User: My target is a DUF2829 domain-containing protein from Streptomyces: MQALAEQAKHREEGMLHPTVDSMDYSEALRALKSGCCITRASWLEPGKYVYWVPPSSKRTPDGEVRDFVGYAVFVRPHKGERGGAEPWLPSFDALNADDWEIVDFGT

My starting design is this antibody Fv: VH: EVQLVQSGAEVKKPGESLKISCKGSGYDFTYSWIGWVRQMPGKGLEWMGIIFPLASYIRYSPSFQGQVTISADKSITTAYLQWSSLKASDTAMYYCARLDFYGGFRTAHWGQGTLVTVSS VL: DIVMTQTPLSSPVTLGQPASISCRSSQSLVDFFGNTYLYWLQQRPGQPPRLLIYEVSKRASGVPDRFSGSGAGTDFTLKISRVEAEDVGVYYCMQFYQHRLTFGGGTKVEIK

Here is the predicted structure of the unmutated complex.
């Protein structure tokens, strides 16, 4: 709740002066894989964002340790309920977008 | 090779301004987190804040919010730490560190430190 | 904020003997996917810190295998199997869970 309110406040401030935070997808992807959370200015529902799960080594059901690739996760909070998160693949709209922003969850 | 080279030692009086620098080389500065760490004489390490230079996205430690300004200039691959009005309690060693968030902080490189002395 | 508590404050050790440093976090450092954001730094006298261990137990490049990390949840340990003269310095645990960075108070390792 508090993190979502802080994000919405920062996004509103950025939209008033959005000079340096708007990115195309290539920049956004580099930021994402560097540990930033990303969102789009055009996503109307507040609190949506994408984060990166880094590569890891984990045991699969066959008992073997495997190298898992990294992947993106899309978060959709909702009002009065828990919301969801899911593995994310960018659509062509996302790939062509230039309204990507880094999410600020506050201090 | 990755290098972080910090500006030289500073001797200042209370109330003066100061801007110290950290120049990175040997890596992609624009897409790497740079953090600032304070170490007061004889004390441990204190996190001050981090910056992601691509978008000048900055996160401050609560203890340092409003006390310092962190910035970066991508064109010269340099991060900055700045005070508008120094206090004697700002006397400390200041380190910059490159932090690789890919893979959850997989590597770090540190500058040599900048000693700031603030006294009357 | 997540408080990191290190013990002991000072660890005098005979050359060639082991040293053990404990770090406790005020809350879990484990994310939903099982990643643990616990790191160990070494600071030799007069030098900047350097990374020793990342993700609890993984040695950074160039770190000798006499250094090992372990732990889970909120309790973590750094061990030096056989202390050498070059290991003198202050050791810090560090966490970076949920975009907040804090350090333990430090443990001075010295030769007695």
């Amino acid at each position: 709740m508090q993190a979502l309110a802080e994000q919405a406040k920062h996004r509103e401030e950025g939209m008033l002066h959005p000079t340096v935070d708007s990115m195309d997808y290539s920049e956004a992807l580099r930021a994402l894989k560097s540990g930033c959370c990303i969102t789009r200015a055009s996503w109307l529902e507040p609190g949506k964002y994408v984060y990166w799960v880094p590569p890891s080594s984990k045991r699969t059901p066959d008992g073997e340790v495997r190298d898992f690739v990294g992947y993106a996760v899309f978060v959709r909070p909702h009002k009065g309920e828990r919301g969801g998160a899911e593995p994310w693949l960018p659509s062509f709209d996302a790939l062509n977008a230039d309204d990507w922003e880094i999410v600020d969850f506050g201090t | 090779e990755v290098q972080l080279v910090q500006s030289g030692a500073e001797v200042k009086k209370p109330g003066e301004s100061l801007k110290i620098s950290c120049k990175g080389s040997g890596y992609d500065f624009t897409y790497s987190w740079i953090g600032w760490v304070r170490q007061m004489p004889g004390k441990g390490l204190e996190w001050m804040g981090i910056i992601f230079p691509l978008a000048s996205y900055i996160r401050y430690s609560p203890s340092f919010q409003g006390q310092v300004t962190i910035s970066a200039d991508k064109s010269i691959t340099t991060a900055y730490l700045q005070w508008s009005s120094l206090k004697a309690s700002d006397t400390a060693m200041y380190y910059c560190a490159r932090l690789d968030f890919y893979g959850g902080f997989r590597t770090a490189h540190w500058g040599q430190g900048t000693l700031v002395t603030v006294s009357s | 904020d997540i408080v990191m508590t290190q013990t002991p404050l000072s660890s005098p050790v005979t050359l060639g003997q082991p040293a053990s440093i404990s770090c406790r976090s005020s809350q879990s450092l484990v994310d939903f996917f099982g990643n643990t954001y616990l790191y160990w730094l070494q600071q030799r006298p007069g030098q900047p810190p350097r990374l020793l261990i990342y993700e609890v137990s993984k040695r950074a490049s160039g770190v000798p295998d006499r250094f090992s990390g372990s732990g889970a949840g909120t309790d973590f340990t750094l061990k030096i199997s056989r202390v050498e003269a070059e290991d003198v310095g202050v050791y810090y645990c560090m966490q970076f869970y949920q975009h907040r960075l804090t350090f333990g108070g430090g443990t001075k390792v010295e030769i007695k």

How does it sit on the target?

Model: It has no reliably predicted placement. All structures and outcomes here come from computation, and none has been measured. Numbering runs sequentially along each chain.

User: What happens with heavy-chain Phe52 to Ile, Leu54 to Val and Leu99 to Ile, plus light-chain Phe33 to Leu?

Model: This mutant is computed to be unfavorable, so the start remains the parent sequence, the design that further replacements build on. Neither has a dependable pose, so contacts cannot explain the difference.

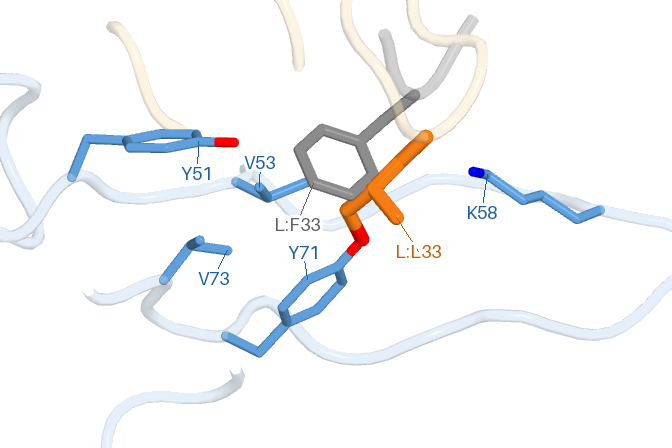
Light-chain Phe33 to Leu near target Tyr51 and Val53, with the old side chain gray, the new one orange and target residues blue. These views use one predicted model apiece and draw its polar contacts as dashes; some don't hold up in repeat predictions, and the text doesn't count them.

User: And heavy-chain Tyr31 to Phe and Gly103 to Asn, with light-chain Phe33 to Leu?

Model: These are predicted to strengthen binding, and all three are kept. A definite pose emerges. Heavy-chain Phe31 rests against target Glu27 and Arg30, with a backbone hydrogen bond to Ser34. Heavy-chain Asn103 pairs backbones with target Lys33, hydrogen-bonds to Trp52 and touches Pro55. Light-chain Leu33 meets target Val53. No replacement can be credited alone.

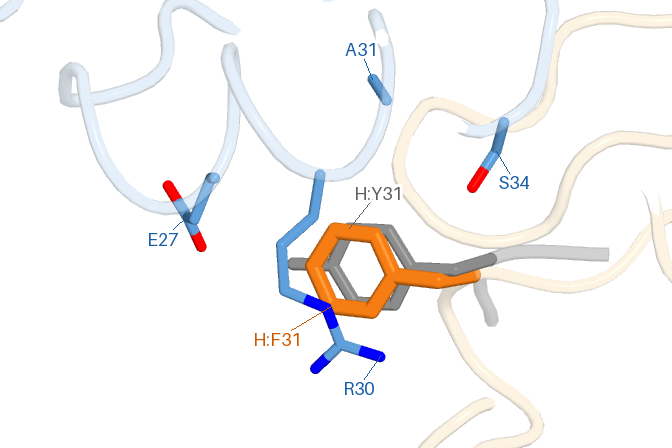
Heavy-chain Tyr31 to Phe beside target Glu27, Arg30 and Ser34.

User: What about heavy-chain Leu54 to Val and light-chain Asn35 to Arg?

Model: The pair is computed to be favorable and joins the parent sequence. Valine keeps leucine's contacts with target Met23 and Glu27, while arginine reaches target Pro54, where asparagine had no stable partner. Heavy-chain Ala55 now also meets target Met23, perhaps because its smaller neighbor leaves room.

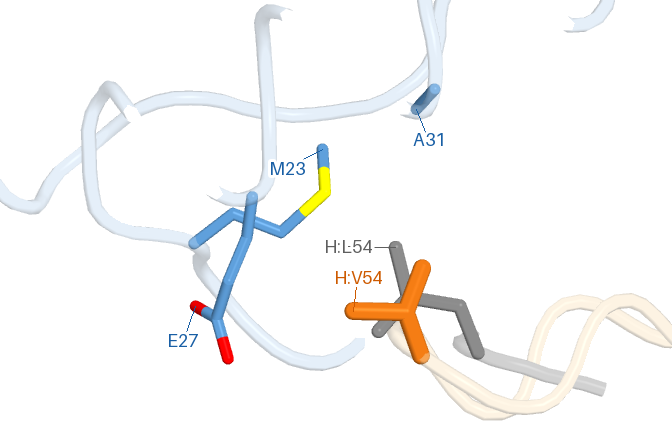
Heavy-chain Leu54 to Val beside target Met23 and Glu27.

User: And heavy-chain Phe101 to Thr and Phe105 to Arg, with light-chain Tyr37 to Glu and Gln98 to Asn?

Model: This mutant is predicted to strengthen binding and becomes the parent sequence. Heavy-chain position 101 trades packing against target Ser34 for a hydrogen bond to its backbone, which heavy-chain Trp33 gives up. Light-chain position 98 goes from grazing target Thr107 to bonding with the backbone of target Phe105, and light-chain Leu33 gains target Pro54. The other two positions lack lasting contacts before and after. The new bonds may help, but their effects are not isolated.

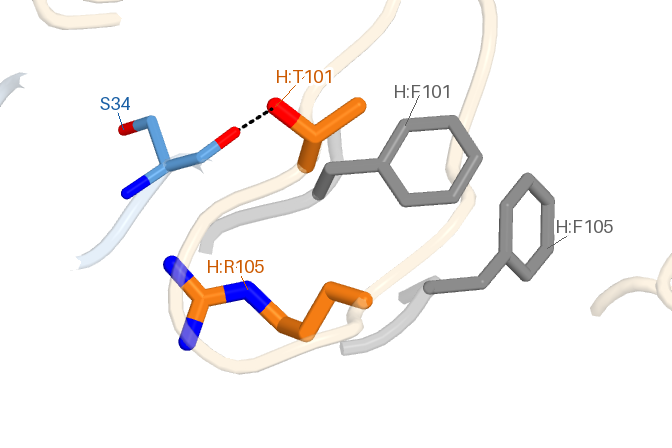
Heavy-chain Phe101 to Thr and Phe105 to Arg, with target Ser34.

User: How about heavy-chain Phe31 to Leu and Tyr57 to Asn?

Model: Binding is predicted to weaken, so neither is kept. Leucine retains target Arg30 but loses Glu27. Asparagine retains target Ile102 but loses tyrosine's packing and hydrogen bond with Asp104. The rings probably span surfaces that smaller side chains cannot.

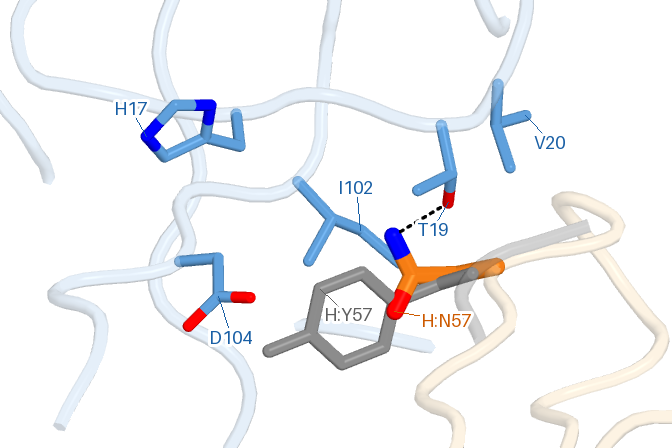
Heavy-chain Tyr57 to Asn near target Val20, Ile102 and Asp104.

User: And heavy-chain Asn103 to Asp with light-chain His99 to Phe?

Model: The combination is computed to be unfavorable and is dropped. Aspartate preserves asparagine's contacts, and phenylalanine packs against target Gly35, where histidine only brushed Gly35 and Cys36. Heavy-chain Phe52 even gains target Ile102. The contacts do not explain the result, though partly burying a new charge could be costly.

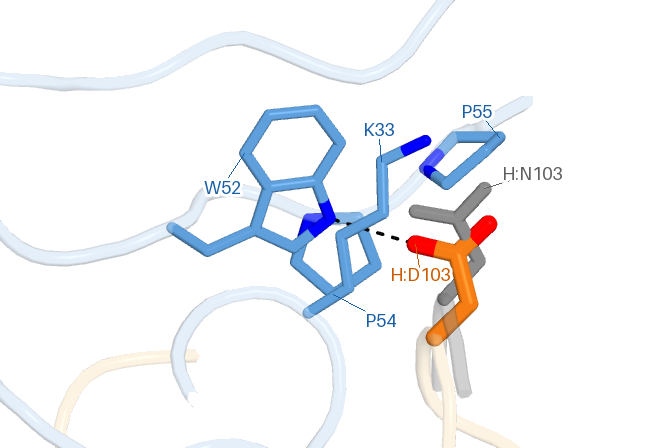
Heavy-chain Asn103 to Asp beside target Lys33, Trp52 and Pro55.

User: What of heavy-chain Phe31 to Asp and Tyr102 to Gln, plus light-chain Phe32 to Leu?

Model: They are predicted to weaken binding greatly, and the parent sequence stands. Aspartate forms a salt bridge with target Arg30 but loses the ring's packing. Glutamine only skims target Lys33, which tyrosine lay against, and leucine contacts target Cys37 instead of Tyr51. Heavy-chain Phe52, Val54 and Tyr57 also lose contacts. A salt bridge apparently cannot repay removing three aromatic rings.

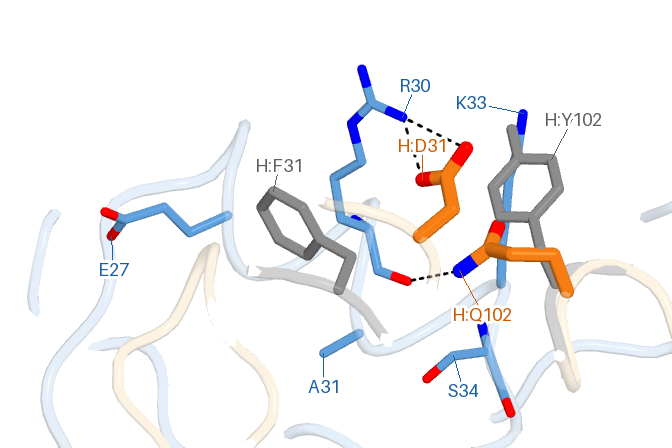
Heavy-chain Phe31 to Asp and Tyr102 to Gln near target Glu27, Arg30 and Lys33.

User: And heavy-chain Ala55 to Val with light-chain His99 to Tyr?

Model: This mutant is computed to be about neutral and is not adopted. Valine adds packing against target Val20 and Asp21 but loses alanine's backbone bond to Asp21. Tyrosine turns a glancing contact into a hydrogen bond with the backbone of target Gly35. Gains and losses may cancel.

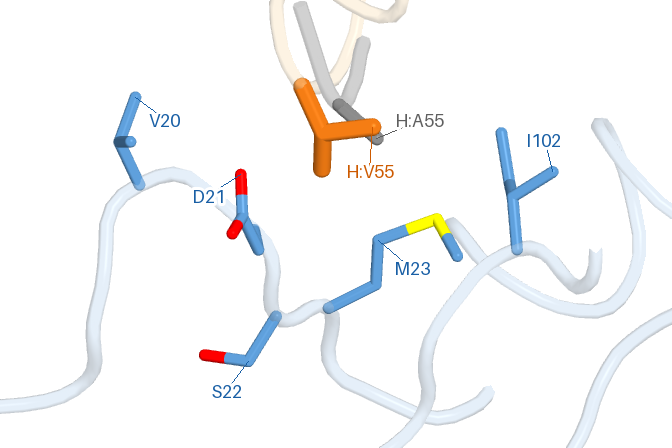
Heavy-chain Ala55 to Val among target Val20, Asp21, Met23 and Ile102.

User: What do heavy-chain Asp28 to Met and Phe52 to Tyr do?

Model: They are computed to be strongly unfavorable, so both are discarded. Methionine still touches target Arg30 but cannot form aspartate's salt bridge. Tyrosine keeps the contacts with target Ala31, Ser34 and Cys36 and adds a hydrogen bond to Ser34. The lost charge pair, or a hydroxyl crowding a snug site, could be responsible.

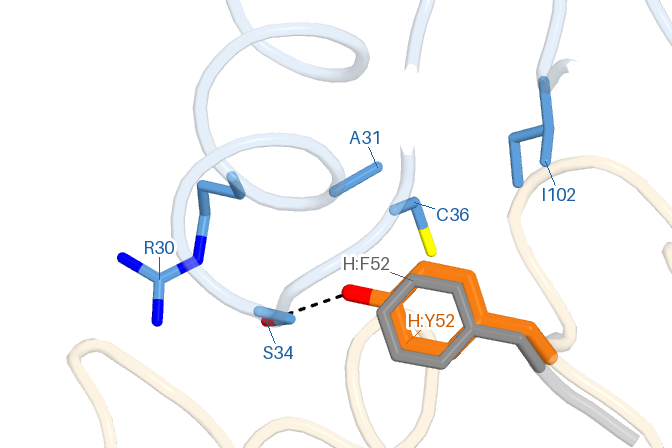
Heavy-chain Phe52 to Tyr beside target Ala31, Ser34 and Cys36.

User: And heavy-chain Asn103 to Asp and Thr107 to Ser, with light-chain Ala60 to Asp and His99 to Phe?

Model: This set is predicted to weaken binding sharply and is not kept. Here heavy-chain position 103 loses its hold on target Lys33, Trp52 and Pro55, and light-chain Leu33 loses target Val53. Phenylalanine, like histidine, only grazes the target, and the other two positions have no stable contacts either way. Disengagement of the heavy-chain CDR3 tip plausibly contributes.

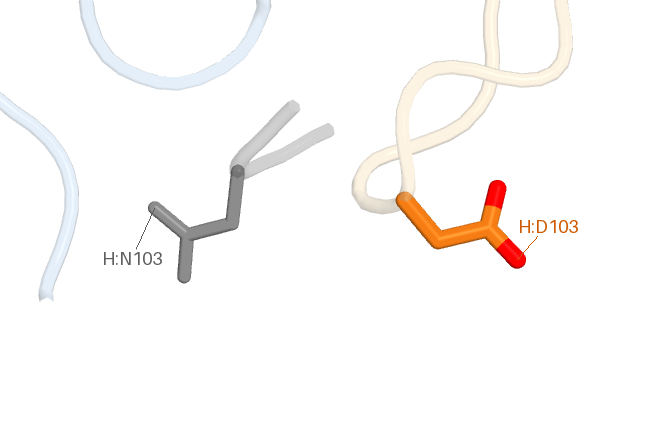
Heavy-chain Asn103 to Asp, with the old binder overlaid on the new pose and no target residue near enough to draw.

User: How about heavy-chain Thr101 to Gly and Asn103 to Ser, with light-chain Arg35 to His?

Model: The mutant is computed to be unfavorable, leaving the parent sequence unchanged. Glycine loses the bond to target Ser34, serine holds none of asparagine's contacts, and histidine loses a faint touch on target Pro54. Extra packing by heavy-chain Phe52 and Tyr102 seems insufficient to replace the hydrogen bonds.

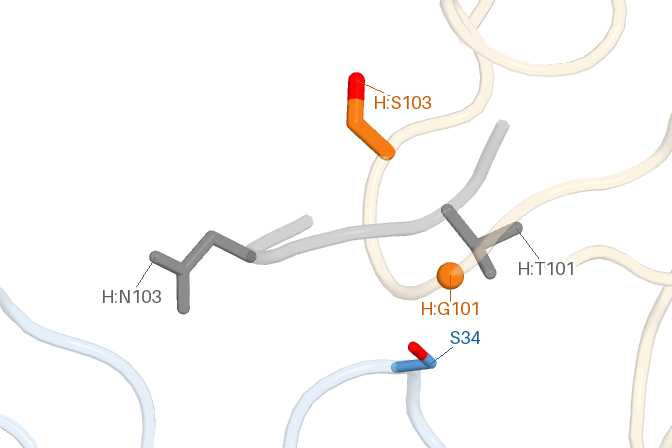
Heavy-chain Asn103 to Ser and Thr101 to Gly with target Ser34, the old binder overlaid on the new pose.

User: And heavy-chain Ala55 to Ser and Thr101 to Val, plus light-chain Leu33 to Tyr and Arg35 to Lys?

Model: Much weaker binding is predicted, so none carries forward. Serine keeps the backbone bond to target Asp21 but loses Ile102. Valine, shaped like threonine but lacking its hydroxyl, loses the bond to target Ser34. Tyrosine exchanges target Val53 for packing and a hydrogen bond at Trp52, and lysine loses target Pro54. Any of these could contribute.

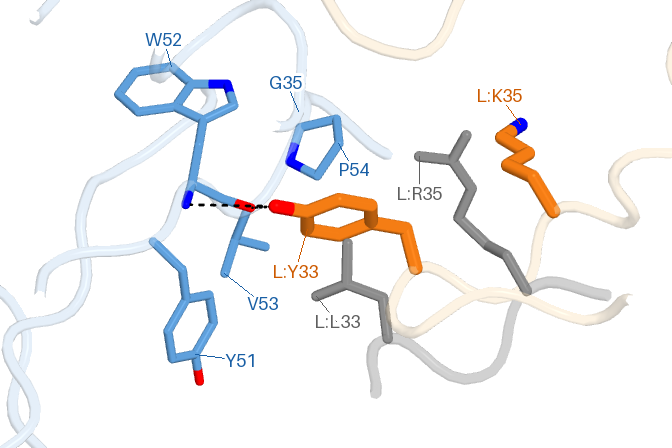
Light-chain Leu33 to Tyr and Arg35 to Lys near target Trp52, Val53 and Pro54.

User: What about heavy-chain Thr30 to Leu and light-chain Tyr97 to Leu?

Model: Together they are computed to be favorable and enter the parent sequence. Neither position steadily contacts the target before or after, so the effect may be indirect. Elsewhere, heavy-chain framework residue Lys74 gains a salt bridge with target Asp21, while heavy-chain Val54 loses target Met23.

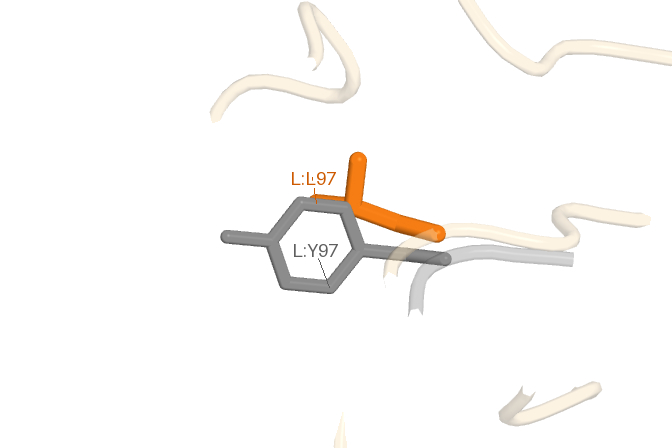
Light-chain Tyr97 to Leu, with no target residue near enough to draw.

User: And heavy-chain Phe52 to His with Ser56 to Ile?

Model: The pair is predicted to weaken binding severely and is set aside. Histidine hydrogen-bonds to target Ser34 but gives up Ala31 and Cys36. Isoleucine loses serine's bond to target Asp21, and heavy-chain Ala55 loses its own bond there too. Both replacements reverse the local polarity, which may unsettle this loop.

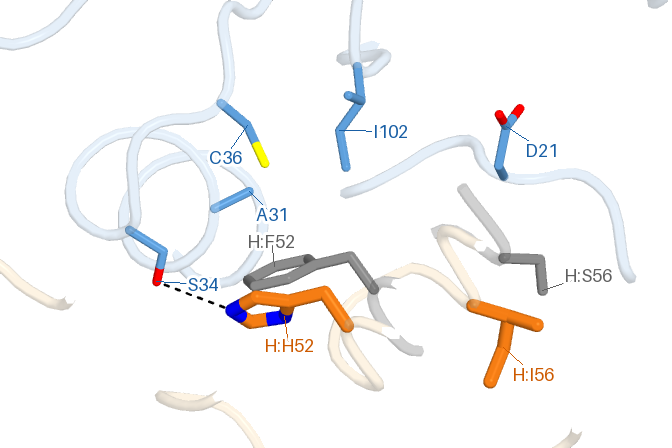
Heavy-chain Phe52 to His and Ser56 to Ile near target Asp21, Ala31, Ser34 and Cys36.

User: What happens with heavy-chain Ala55 to Arg and Asn103 to Gly?

Model: This mutant is computed to be highly unfavorable and is dropped. Alanine and asparagine paired backbones with target Asp21 and Lys33, respectively, but now no reliable pose remains. Arginine may be too bulky for alanine's site, and glycine may loosen its loop.

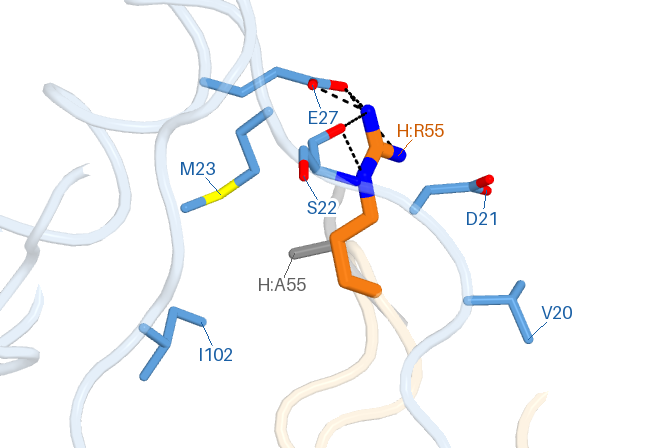
Heavy-chain Ala55 to Arg near target Asp21, Met23 and Ile102.

User: Which design is best overall?

Model: The mutant that added heavy-chain Leu30 and light-chain Leu97 is predicted to bind far better than the start, with a confidently modelled interface: VH: EVQLVQSGAEVKKPGESLKISCKGSGYDFLFSWIGWVRQMPGKGLEWMGIIFPVASYIRYSPSFQGQVTISADKSITTAYLQWSSLKASDTAMYYCARLDTYNGRRTAHWGQGTLVTVSS VL: DIVMTQTPLSSPVTLGQPASISCRSSQSLVDFLGRTELYWLQQRPGQPPRLLIYEVSKRASGVPDRFSGSGAGTDFTLKISRVEAEDVGVYYCMQFLNHRLTFGGGTKVEIK

It carries new heavy-chain Leu30, Phe31, Val54, Thr101, Asn103 and Arg105, and light-chain Leu33, Arg35, Glu37, Leu97 and Asn98.

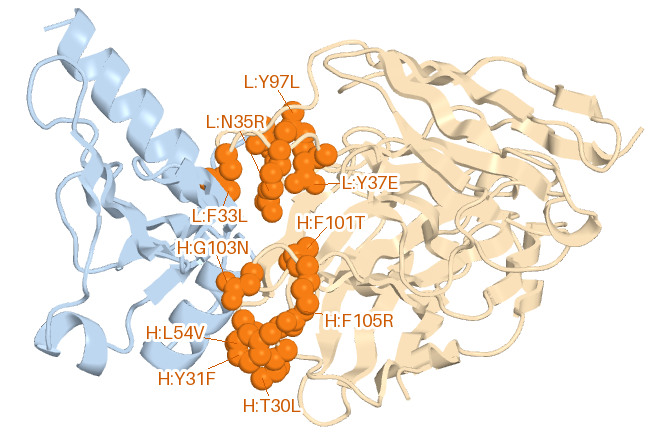
The final complex, with the target pale blue, the binder pale orange and side chains differing from the start as orange spheres.

User: What does this target want from a binder?

Model: Along the target helix from Glu27 to Ser34, the predictions favor heavy-chain aromatics Phe31, Phe52 and Tyr102, with acidic heavy-chain Asp28 facing target Arg30. Neutral, polar heavy-chain Thr101 and Asn103 supply hydrogen bonds at the helix's end.

Target Asp21 is matched by small heavy-chain Ala55 and Ser56 and basic Lys74, and target Asp104 by heavy-chain Tyr57 and Arg59. Hydrophobic light-chain Phe32 and Leu33 cover target Tyr51, Val53 and Pro54.

Because replacements came in groups, individual preferences are inferences. Overall, the predictions argue against removing the contacting rings or the salt bridge to target Arg30. In the heavy chain, they also disfavor polar rings at 52, bulky residues at 55 or 56, losing the hydroxyl at 101, and charging or shortening 103.